# Antibody mutations against a Roseobacteraceae DUF1127 protein

The target is a DUF1127 domain-containing protein from Roseobacteraceae.

Target sequence: MAYTNDIRNAATASFAPFGGLFKALAERVARYRVYRETLLELSGLDDRDLSDLGLSRASIKAVAYEAAYGN

Starting antibody Fv, numbered sequentially along each chain: VH: QVQLQESGPGLVKPSQTLSLTCSFSGFSLSEKGSGIGWIRQPSGKGLEWLAHIYGGYFKAYNPSLKSRLTISKDTSKNQVSLKITSVTAADTAVYFCAHKPRRGPGLAYWGQGTLVTVSS VL: DIQMTQSTSSLSASVGDRVTITCRASQSIGNKLNWYQQKPGKAVKLLIYYASSLQSGVPSRFSGSGSGTDYTLTISSLQQEDFATYFCQQAYGILWTFGQGTKLEIK

Structure prediction before any mutation:
């Protein structure tokens, strides 16, 4: 949705100028995929498994966020 | 039976990236709650934990080194890799990988270690 | 982050002695404490996990105890093959740390 506005503002631009935009979007999608996959992984563990990894049920969302966006 | 073996470049120049590979057999890294850790030991010094990766996307890094570390896995090759960027002489050490089984027994199985020397 | 302190870096003992090695955590870690043995030229060996559980294949002369912040590894009757360096390690959080190690030497 947001990049649609950017494309509107660059109405005469070729695909070459949009290569950096598509790379940035692809990176954002890849980071979100890491977040979702990590969250699904940790959500599938019971409390004993989480404790064994040094986690609690309350911490899994923050940990998944850090995995995706912390570097 | 569980086996792990580290491989690395032996010698790396300062400022370069150190790449290490842990090849393993006898367990699956796709099992949730089990994983592989990397530990290093400078000559005559203690053990320093670097990072670990579990059966999915969950990873953890030593916070003092986190900006320089990347751990990844290739389940099709039964391998886990560690990269350390911008190395200095302080990164000279024996590097180990080790397996943490699900629920409990710590780092139950270790590789023999591989020496990496950072020198001009 | 959780600091693990092994206050004794080197300990001399004789075969047959009872030896105790201590490890202190900077905060309570529950029973999430492991002990490892390292000998030159050999793979590192897990001895004790969860503070007191004996790993398979480890001789019964090894035992672990402690809770909260204070933990001990005990060798009830020291054997020739037990001269090694011993490390504690906490696995309470997602960030693991090792103690500095205690080298057990023959007297």

Every effect reported here rests on a model's assessment of a predicted interface, so both structures and outcomes are computed rather than measured.

## Round 1: heavy Tyr57Val

Heavy Tyr57Val, in CDR-H2, is predicted to boost binding. Like the tyrosine, the valine rests against target Glu37 and Thr38 and hydrogen bonds through its backbone to target Glu41. The unchanged contacts do not explain the gain, although a compact side chain may fit this helix surface better than an aromatic ring. The mutation enters the baseline, the best design so far.

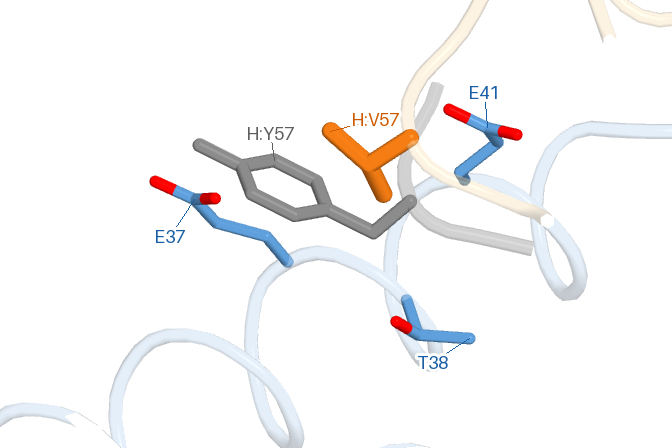
Heavy Tyr57Val, with the old side chain in gray, the new one in orange, and target Glu37, Thr38 and Glu41 in blue. Dashes in these pictures mark polar contacts in a single prediction; a bond that most other predictions lack is treated as absent in the text.

## Round 2: heavy Lys32Tyr

With heavy Lys32Tyr in CDR-H1, predicted affinity decreases. The lysine lies against target Glu41 and Leu45, and the tyrosine additionally reaches target Leu42 and Leu53. However, two hydrogen bonds disappear, from the heavy Phe58 backbone to target Glu41 and from light Tyr50 to target Asp52. Accommodating the rigid ring may shift other parts of the interface. The baseline keeps lysine.

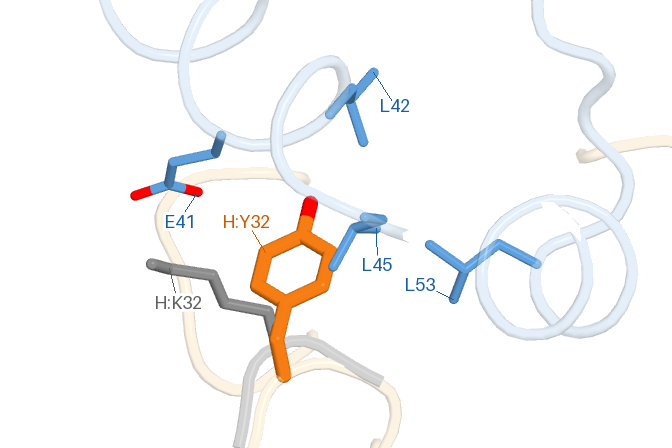
Heavy Lys32Tyr beside target Glu41, Leu42, Leu45 and Leu53.

## Round 3: heavy Tyr54Phe, Gly56Asn and Lys100Asn

Heavy Tyr54Phe and Gly56Asn in CDR-H2, combined with heavy Lys100Asn in CDR-H3, are predicted to diminish binding. Heavy Phe54 preserves the contact with target Leu53, and heavy Asn56 makes a backbone hydrogen bond to target Glu41, which the baseline glycine only grazes. Heavy Asn100 gives up the lysine's salt bridge to target Asp52 and finds no stable partner.

Heavy Arg103 also loses its backbone bond to that aspartate, while gains elsewhere include a salt bridge from heavy Arg102 to target Asp46. Withdrawing the long lysine from the interface may be the cost, but the three effects cannot be separated. None of the mutations is kept.

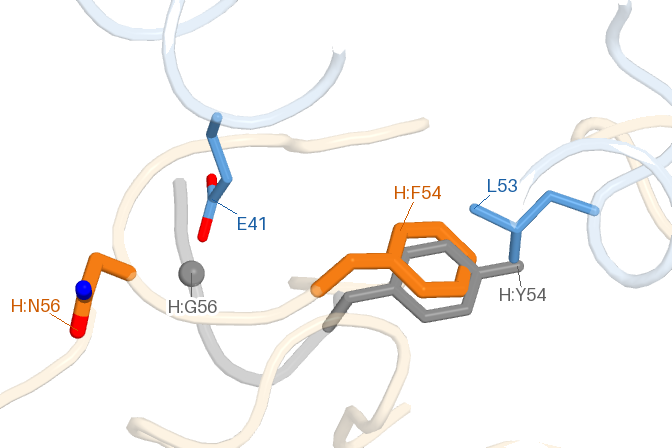
Heavy Tyr54Phe and Gly56Asn with target Glu41 and Leu53.

## Round 4: heavy Tyr54Met, Val57Tyr and Arg103Glu

When heavy Tyr54Met, Val57Tyr and Arg103Glu are combined, predicted affinity decreases sharply. The model cannot place this antibody reliably, so its new contacts are unknown. In the baseline, heavy Arg103 of CDR-H3 forms salt bridges with target Asp46 and Asp49, which would plausibly repel a glutamate. The other mutations remove the ring lying against target Leu53 and undo the favorable valine, so they may share responsibility. The baseline stands.

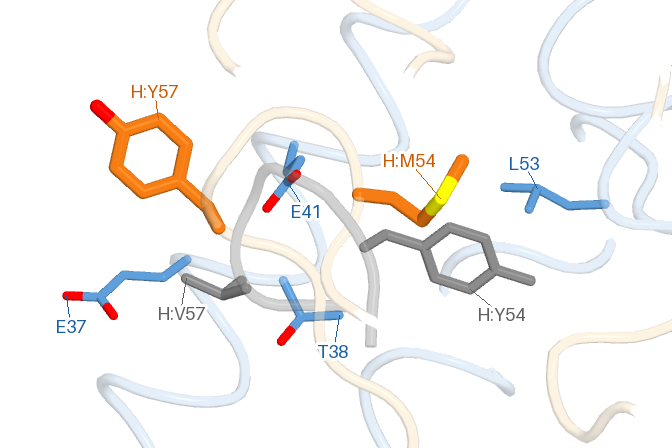
Heavy Val57Tyr and Tyr54Met with target Glu37, Thr38, Glu41 and Leu53.

## Round 5: heavy Val57Phe

Heavy Val57Phe is predicted to diminish binding. Phenylalanine retains the valine's contacts with target Glu37, Thr38 and Glu41, while heavy Lys66 in the framework loses touch with target Asn71. Both aromatic residues fare worse than valine, which suggests that the drawback is ring bulk rather than the tyrosine hydroxyl. Valine stays.

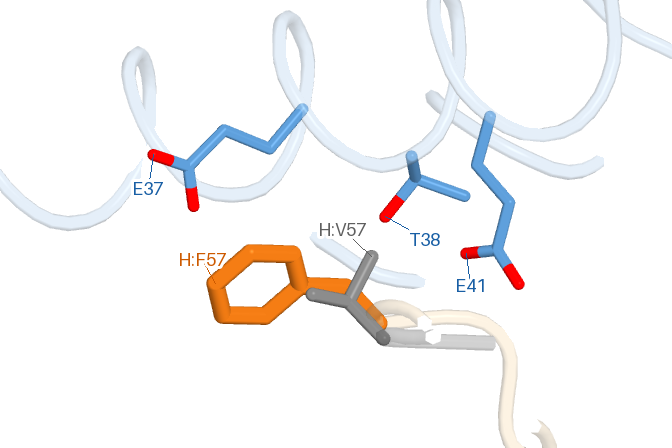
Heavy Val57Phe next to target Glu37, Thr38 and Glu41.

## Round 6: light Tyr92Lys

Light Tyr92Lys, in CDR-L3, leaves predicted affinity about the same. Either residue only brushes target Gly54, so the ring apparently contributes little and the added charge finds no partner. The mutation is not carried forward.

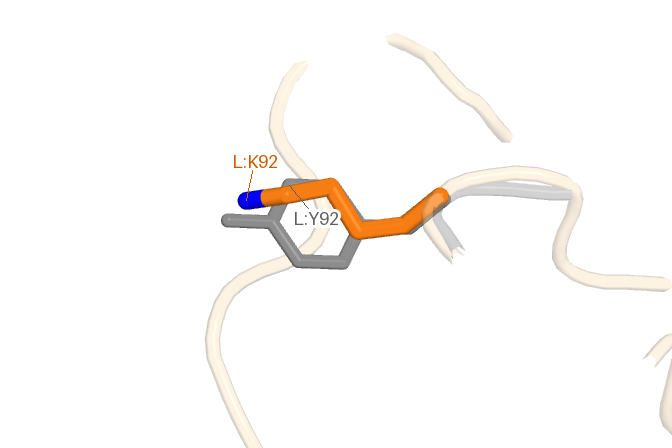
Light Tyr92Lys, with no target residue near enough to draw.

## Round 7: heavy Lys32Arg

Heavy Lys32Arg has little effect on predicted binding. Arginine keeps the contact with target Leu45 and trades target Glu41 for Gly44, hydrogen bonding to the latter's backbone. Meanwhile, heavy Phe58 parts from target Leu55. The position seems to accept either flexible, positive side chain more readily than tyrosine. Lysine remains in the baseline.

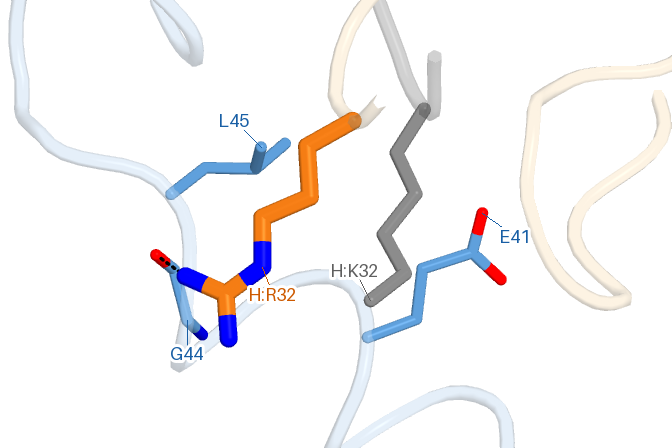
Heavy Lys32Arg with target Glu41, Gly44 and Leu45.

## Round 8: light Trp96Arg

With light Trp96Arg in CDR-L3, predicted affinity increases. Tryptophan has no persistent target contact, whereas arginine hydrogen bonds to the backbone of target Leu53. A long, positive donor plausibly suits the exposed carbonyls at the end of this acidic helix.

Other contacts rearrange as well. Heavy Lys100 exchanges its salt bridge with target Asp52 for packing against Asp52 and Leu53, and heavy Arg103 loses its backbone bond to the same aspartate. Heavy Phe58 gains target Thr38 and releases target Leu55. The mutation joins the baseline.

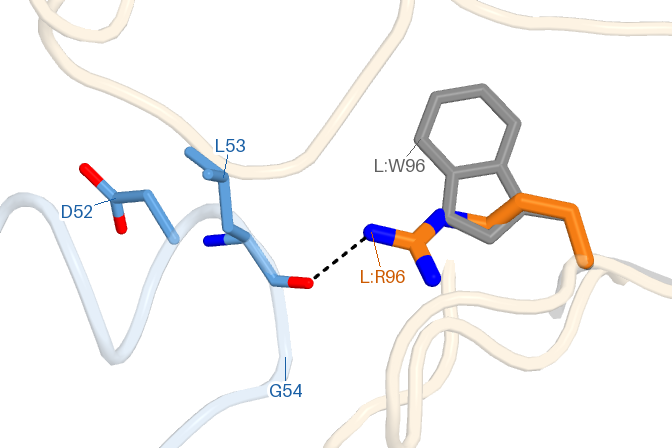
Light Trp96Arg beside target Asp52, Leu53 and Gly54.

## Round 9: light Ala91Ser

After light Ala91Ser in CDR-L3, predicted affinity is essentially unchanged. Alanine skims target Gly54, and serine adds only a faint contact with target Ser51. The hydrogen bond from light Arg96 moves from the backbone of target Leu53 to that of Asp52, and light Gly93 loses its backbone bond to target Gly54. The baseline is retained.

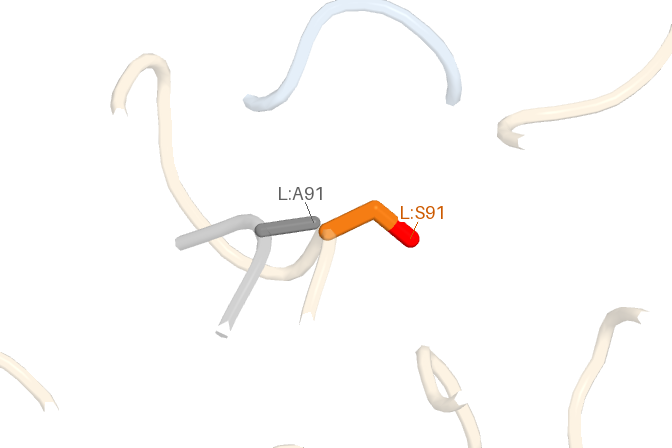
Light Ala91Ser, with no target residue within drawing range.

## Round 10: heavy Lys59Ile, light Lys32Gly and light Gly93Thr

Together, heavy Lys59Ile (CDR-H2), light Lys32Gly (CDR-L1) and light Gly93Thr (CDR-L3) leave predicted binding roughly level. The isoleucine replaces a salt bridge to target Asp6 with packing against target Tyr3. The glycine abandons hydrogen bonds to target Ser51, and the threonine loses the bond between its position's backbone and that of target Gly54.

Heavy residues 56 to 58 also lose their backbone bonds to target Glu41. New contacts may compensate, since heavy Val57 now leans on that glutamate, light Tyr50 packs against target Asp52, and light Arg96 bonds to the aspartate's backbone. The set is not adopted.

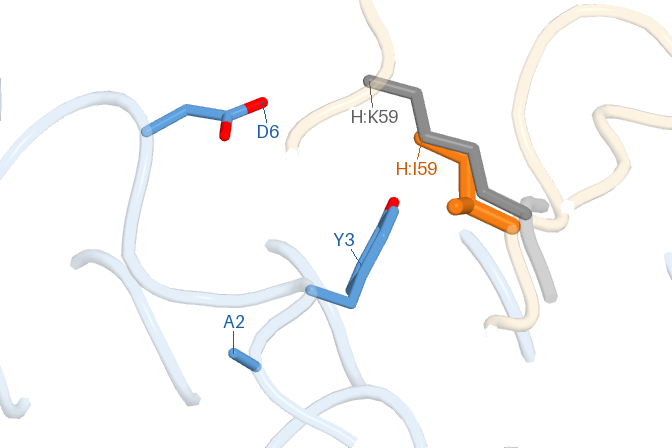
Heavy Lys59Ile with target Ala2, Tyr3 and Asp6.

## Round 11: heavy Ala108Pro, light Ala91Ser and light Gly93Thr

The combination of heavy Ala108Pro in CDR-H3 with light Ala91Ser and Gly93Thr is predicted to boost binding. Heavy position 108 has no lasting target contact before or after. Light Ser91 and Thr93 only graze the region around target Gly54, and the backbone bond made by light Gly93 is gone. Heavy Lys32 shifts from target Leu45 to Glu41, heavy Phe58 leaves target Leu53, and heavy Arg102 loses a salt bridge to target Asp46.

These contacts do not account for the improvement. Proline might stiffen the base of CDR-H3, and the serine alone is neutral in round 9, but no variant isolates the cause. All three mutations enter the baseline.

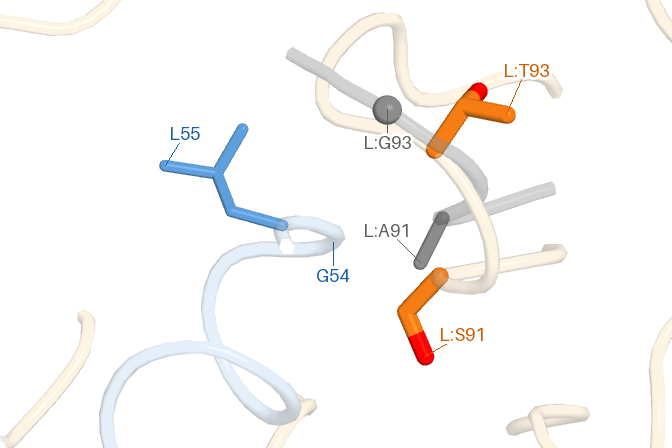
Light Gly93Thr and Ala91Ser with target Gly54 and Leu55.

## Round 12: heavy Ile36Val

Heavy Ile36Val, in CDR-H1, makes no appreciable difference to predicted affinity. Neither side chain engages the target steadily, and removing one carbon here appears to be tolerated. The baseline keeps isoleucine.

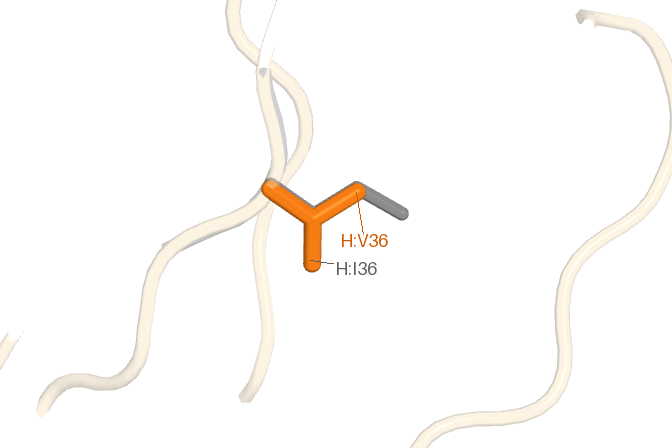
Heavy Ile36Val, with no target residue close enough to show.

## Round 13: light Lys32Gly

With light Lys32Gly alone, predicted binding holds steady. The lysine's hydrogen bond to target Ser51 disappears and glycine supplies no replacement. As round 10 also suggests, this bond seems dispensable, perhaps because water can satisfy both partners. The mutation is set aside.

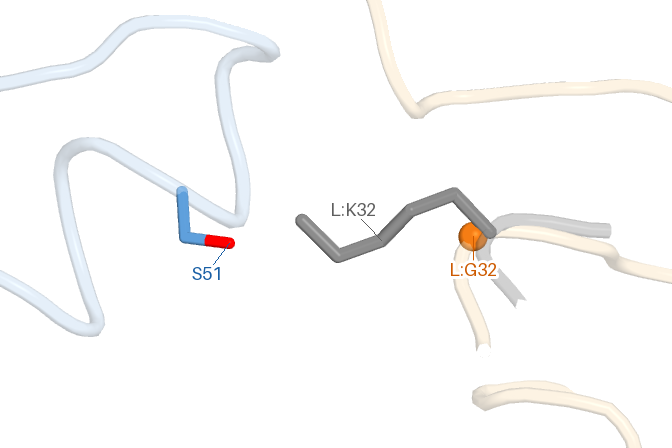
Light Lys32Gly near target Ser51.

## Round 14: heavy Ala60Thr

Heavy Ala60Thr, in CDR-H2, is predicted to leave binding much as it is. Alanine makes no sustained contact with the target, and the larger, polar threonine adds none. The baseline is unchanged.

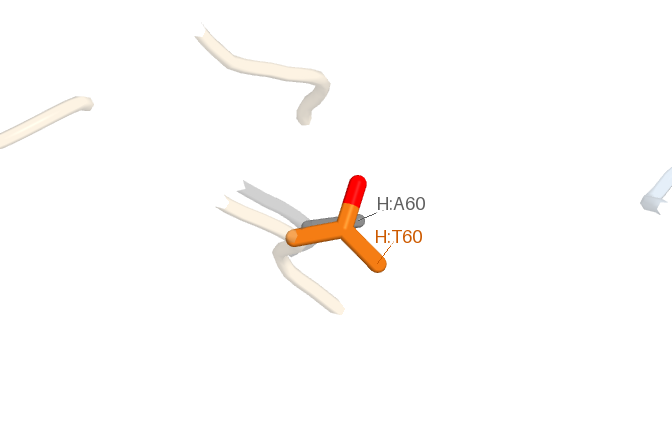
Heavy Ala60Thr, with the target too distant to draw.

## Round 15: heavy Gly56Tyr, heavy Phe58Val and light Thr93Ser

With heavy Gly56Tyr, heavy Phe58Val and light Thr93Ser, predicted affinity decreases. Heavy Tyr56 keeps the backbone bond to target Glu41, and light Ser93 remains as marginal as the threonine. Heavy Phe58 spans target Thr38, Leu42 and Val63, whereas valine reaches only target Glu41 and Leu42 and lacks the backbone bond to that glutamate.

Heavy Val57 also loses target Thr38, although light Arg96 gains bonds to the backbones of target Asp52 and Leu53. An underfilled hydrophobic patch is a plausible cause, but heavy Phe58Val is not tested alone. All three mutations are dropped.

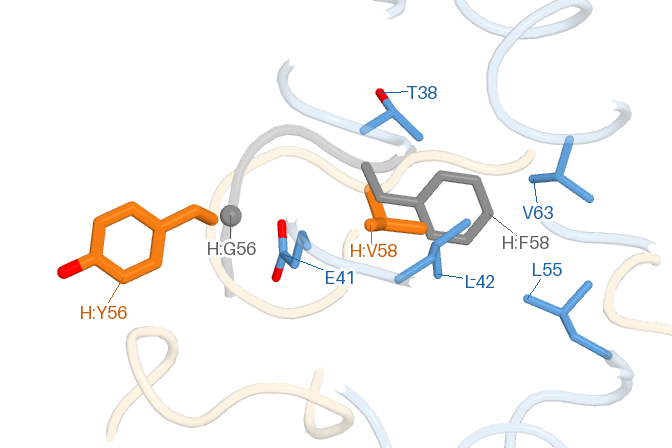
Heavy Phe58Val and Gly56Tyr with target Thr38, Glu41, Leu42, Leu55 and Val63.

## Round 16: light Leu95His

Light Leu95His, in CDR-L3, scarcely alters predicted affinity. Neither residue holds a target contact. Its neighbor, light Arg96, gains a hydrogen bond to the backbone of target Asp52 without evident benefit. Leucine stays in the baseline.

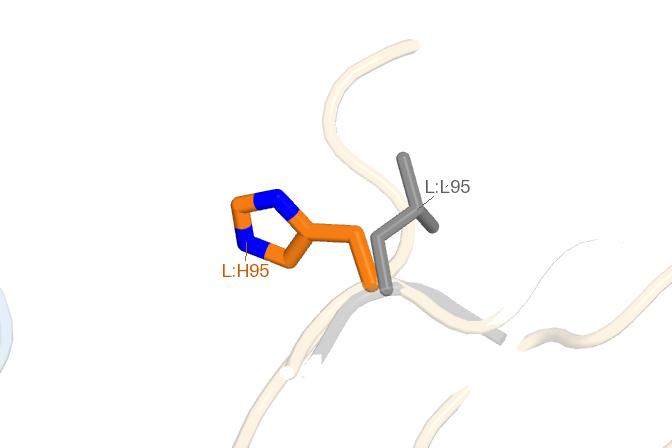
Light Leu95His, with no target residue near enough to appear.

## Round 17: heavy Arg103Gln

Heavy Arg103Gln leaves predicted binding about the same. Glutamine forfeits the salt bridges to target Asp46 and Asp49 and only brushes target Asp49 and Asp52. It also removes a positive charge from beside target Arg48, and relief of that repulsion may offset the loss. A neutral residue is thus tolerated, while the effect of glutamate alone remains unknown. The baseline keeps arginine.

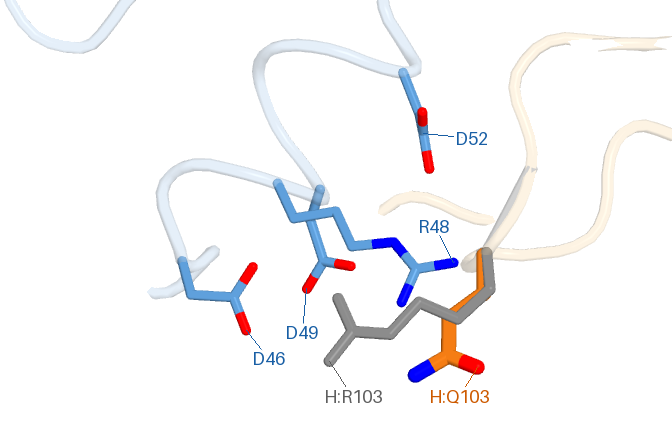
Heavy Arg103Gln with target Asp46, Arg48, Asp49 and Asp52.

## Round 18: heavy Arg102Lys

For heavy Arg102Lys in CDR-H3, predicted affinity stays level. Lysine reproduces both the packing and the salt bridge with target Asp49, suggesting that either long, positive side chain serves. The mutation is not retained.

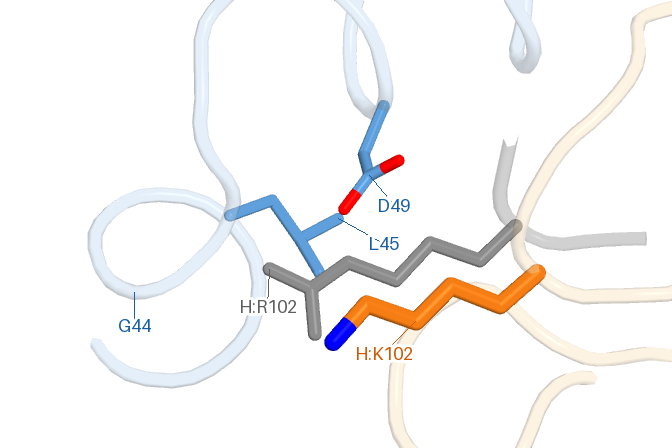
Heavy Arg102Lys with target Gly44, Leu45 and Asp49.

## Final design

The best design is the baseline set in round 11, carrying heavy Tyr57Val and Ala108Pro with light Ala91Ser, Gly93Thr and Trp96Arg. Its predicted affinity is far higher than that of the starting antibody, and its interface is modelled with confidence.

Final sequence: VH: QVQLQESGPGLVKPSQTLSLTCSFSGFSLSEKGSGIGWIRQPSGKGLEWLAHIYGGVFKAYNPSLKSRLTISKDTSKNQVSLKITSVTAADTAVYFCAHKPRRGPGLPYWGQGTLVTVSS VL: DIQMTQSTSSLSASVGDRVTITCRASQSIGNKLNWYQQKPGKAVKLLIYYASSLQSGVPSRFSGSGSGTDYTLTISSLQQEDFATYFCQQSYTILRTFGQGTKLEIK

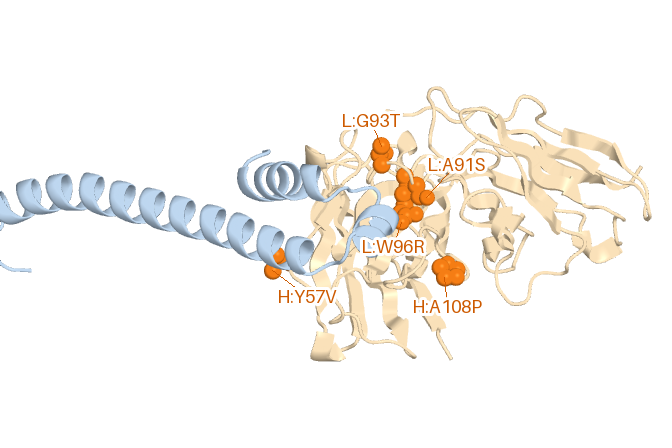
The whole final complex, with the target in pale blue, the antibody in pale orange and the side chains that differ from the start as orange spheres.

## What the predictions favor

Against the target helix bearing Glu37 to Leu42, the predictions favor a compact valine at heavy 57 beside a large hydrophobic residue at heavy 58, where phenylalanine reaches target Thr38, Leu42 and Val63. Support for the valine is direct, while that for phenylalanine comes from a combined change. The backbone of heavy 56 to 58 bonds to target Glu41, heavy Tyr54 covers target Leu53, and heavy 32 suits lysine or arginine.

Around the acidic target stretch from Asp46 to Asp52, the predictions favor long, positive side chains, with arginine at light 96, lysine at heavy 100 and either at heavy 102. Light Arg96 helps as a single mutation, although its hydrogen bond does not persist in the final model. Light Tyr50, light Ile94 and heavy Lys66 add untested contacts with target Asp52, Leu55 and Glu66, respectively. The polar contacts of heavy Arg103 and light Lys32 can each be lost at little predicted cost.

The predictions argue against aromatic rings at heavy 57 and tyrosine at heavy 32. Less certainly, because these mutations come in groups, they also disfavor shortening heavy Phe58 or Lys100 and placing a negative charge at heavy 103.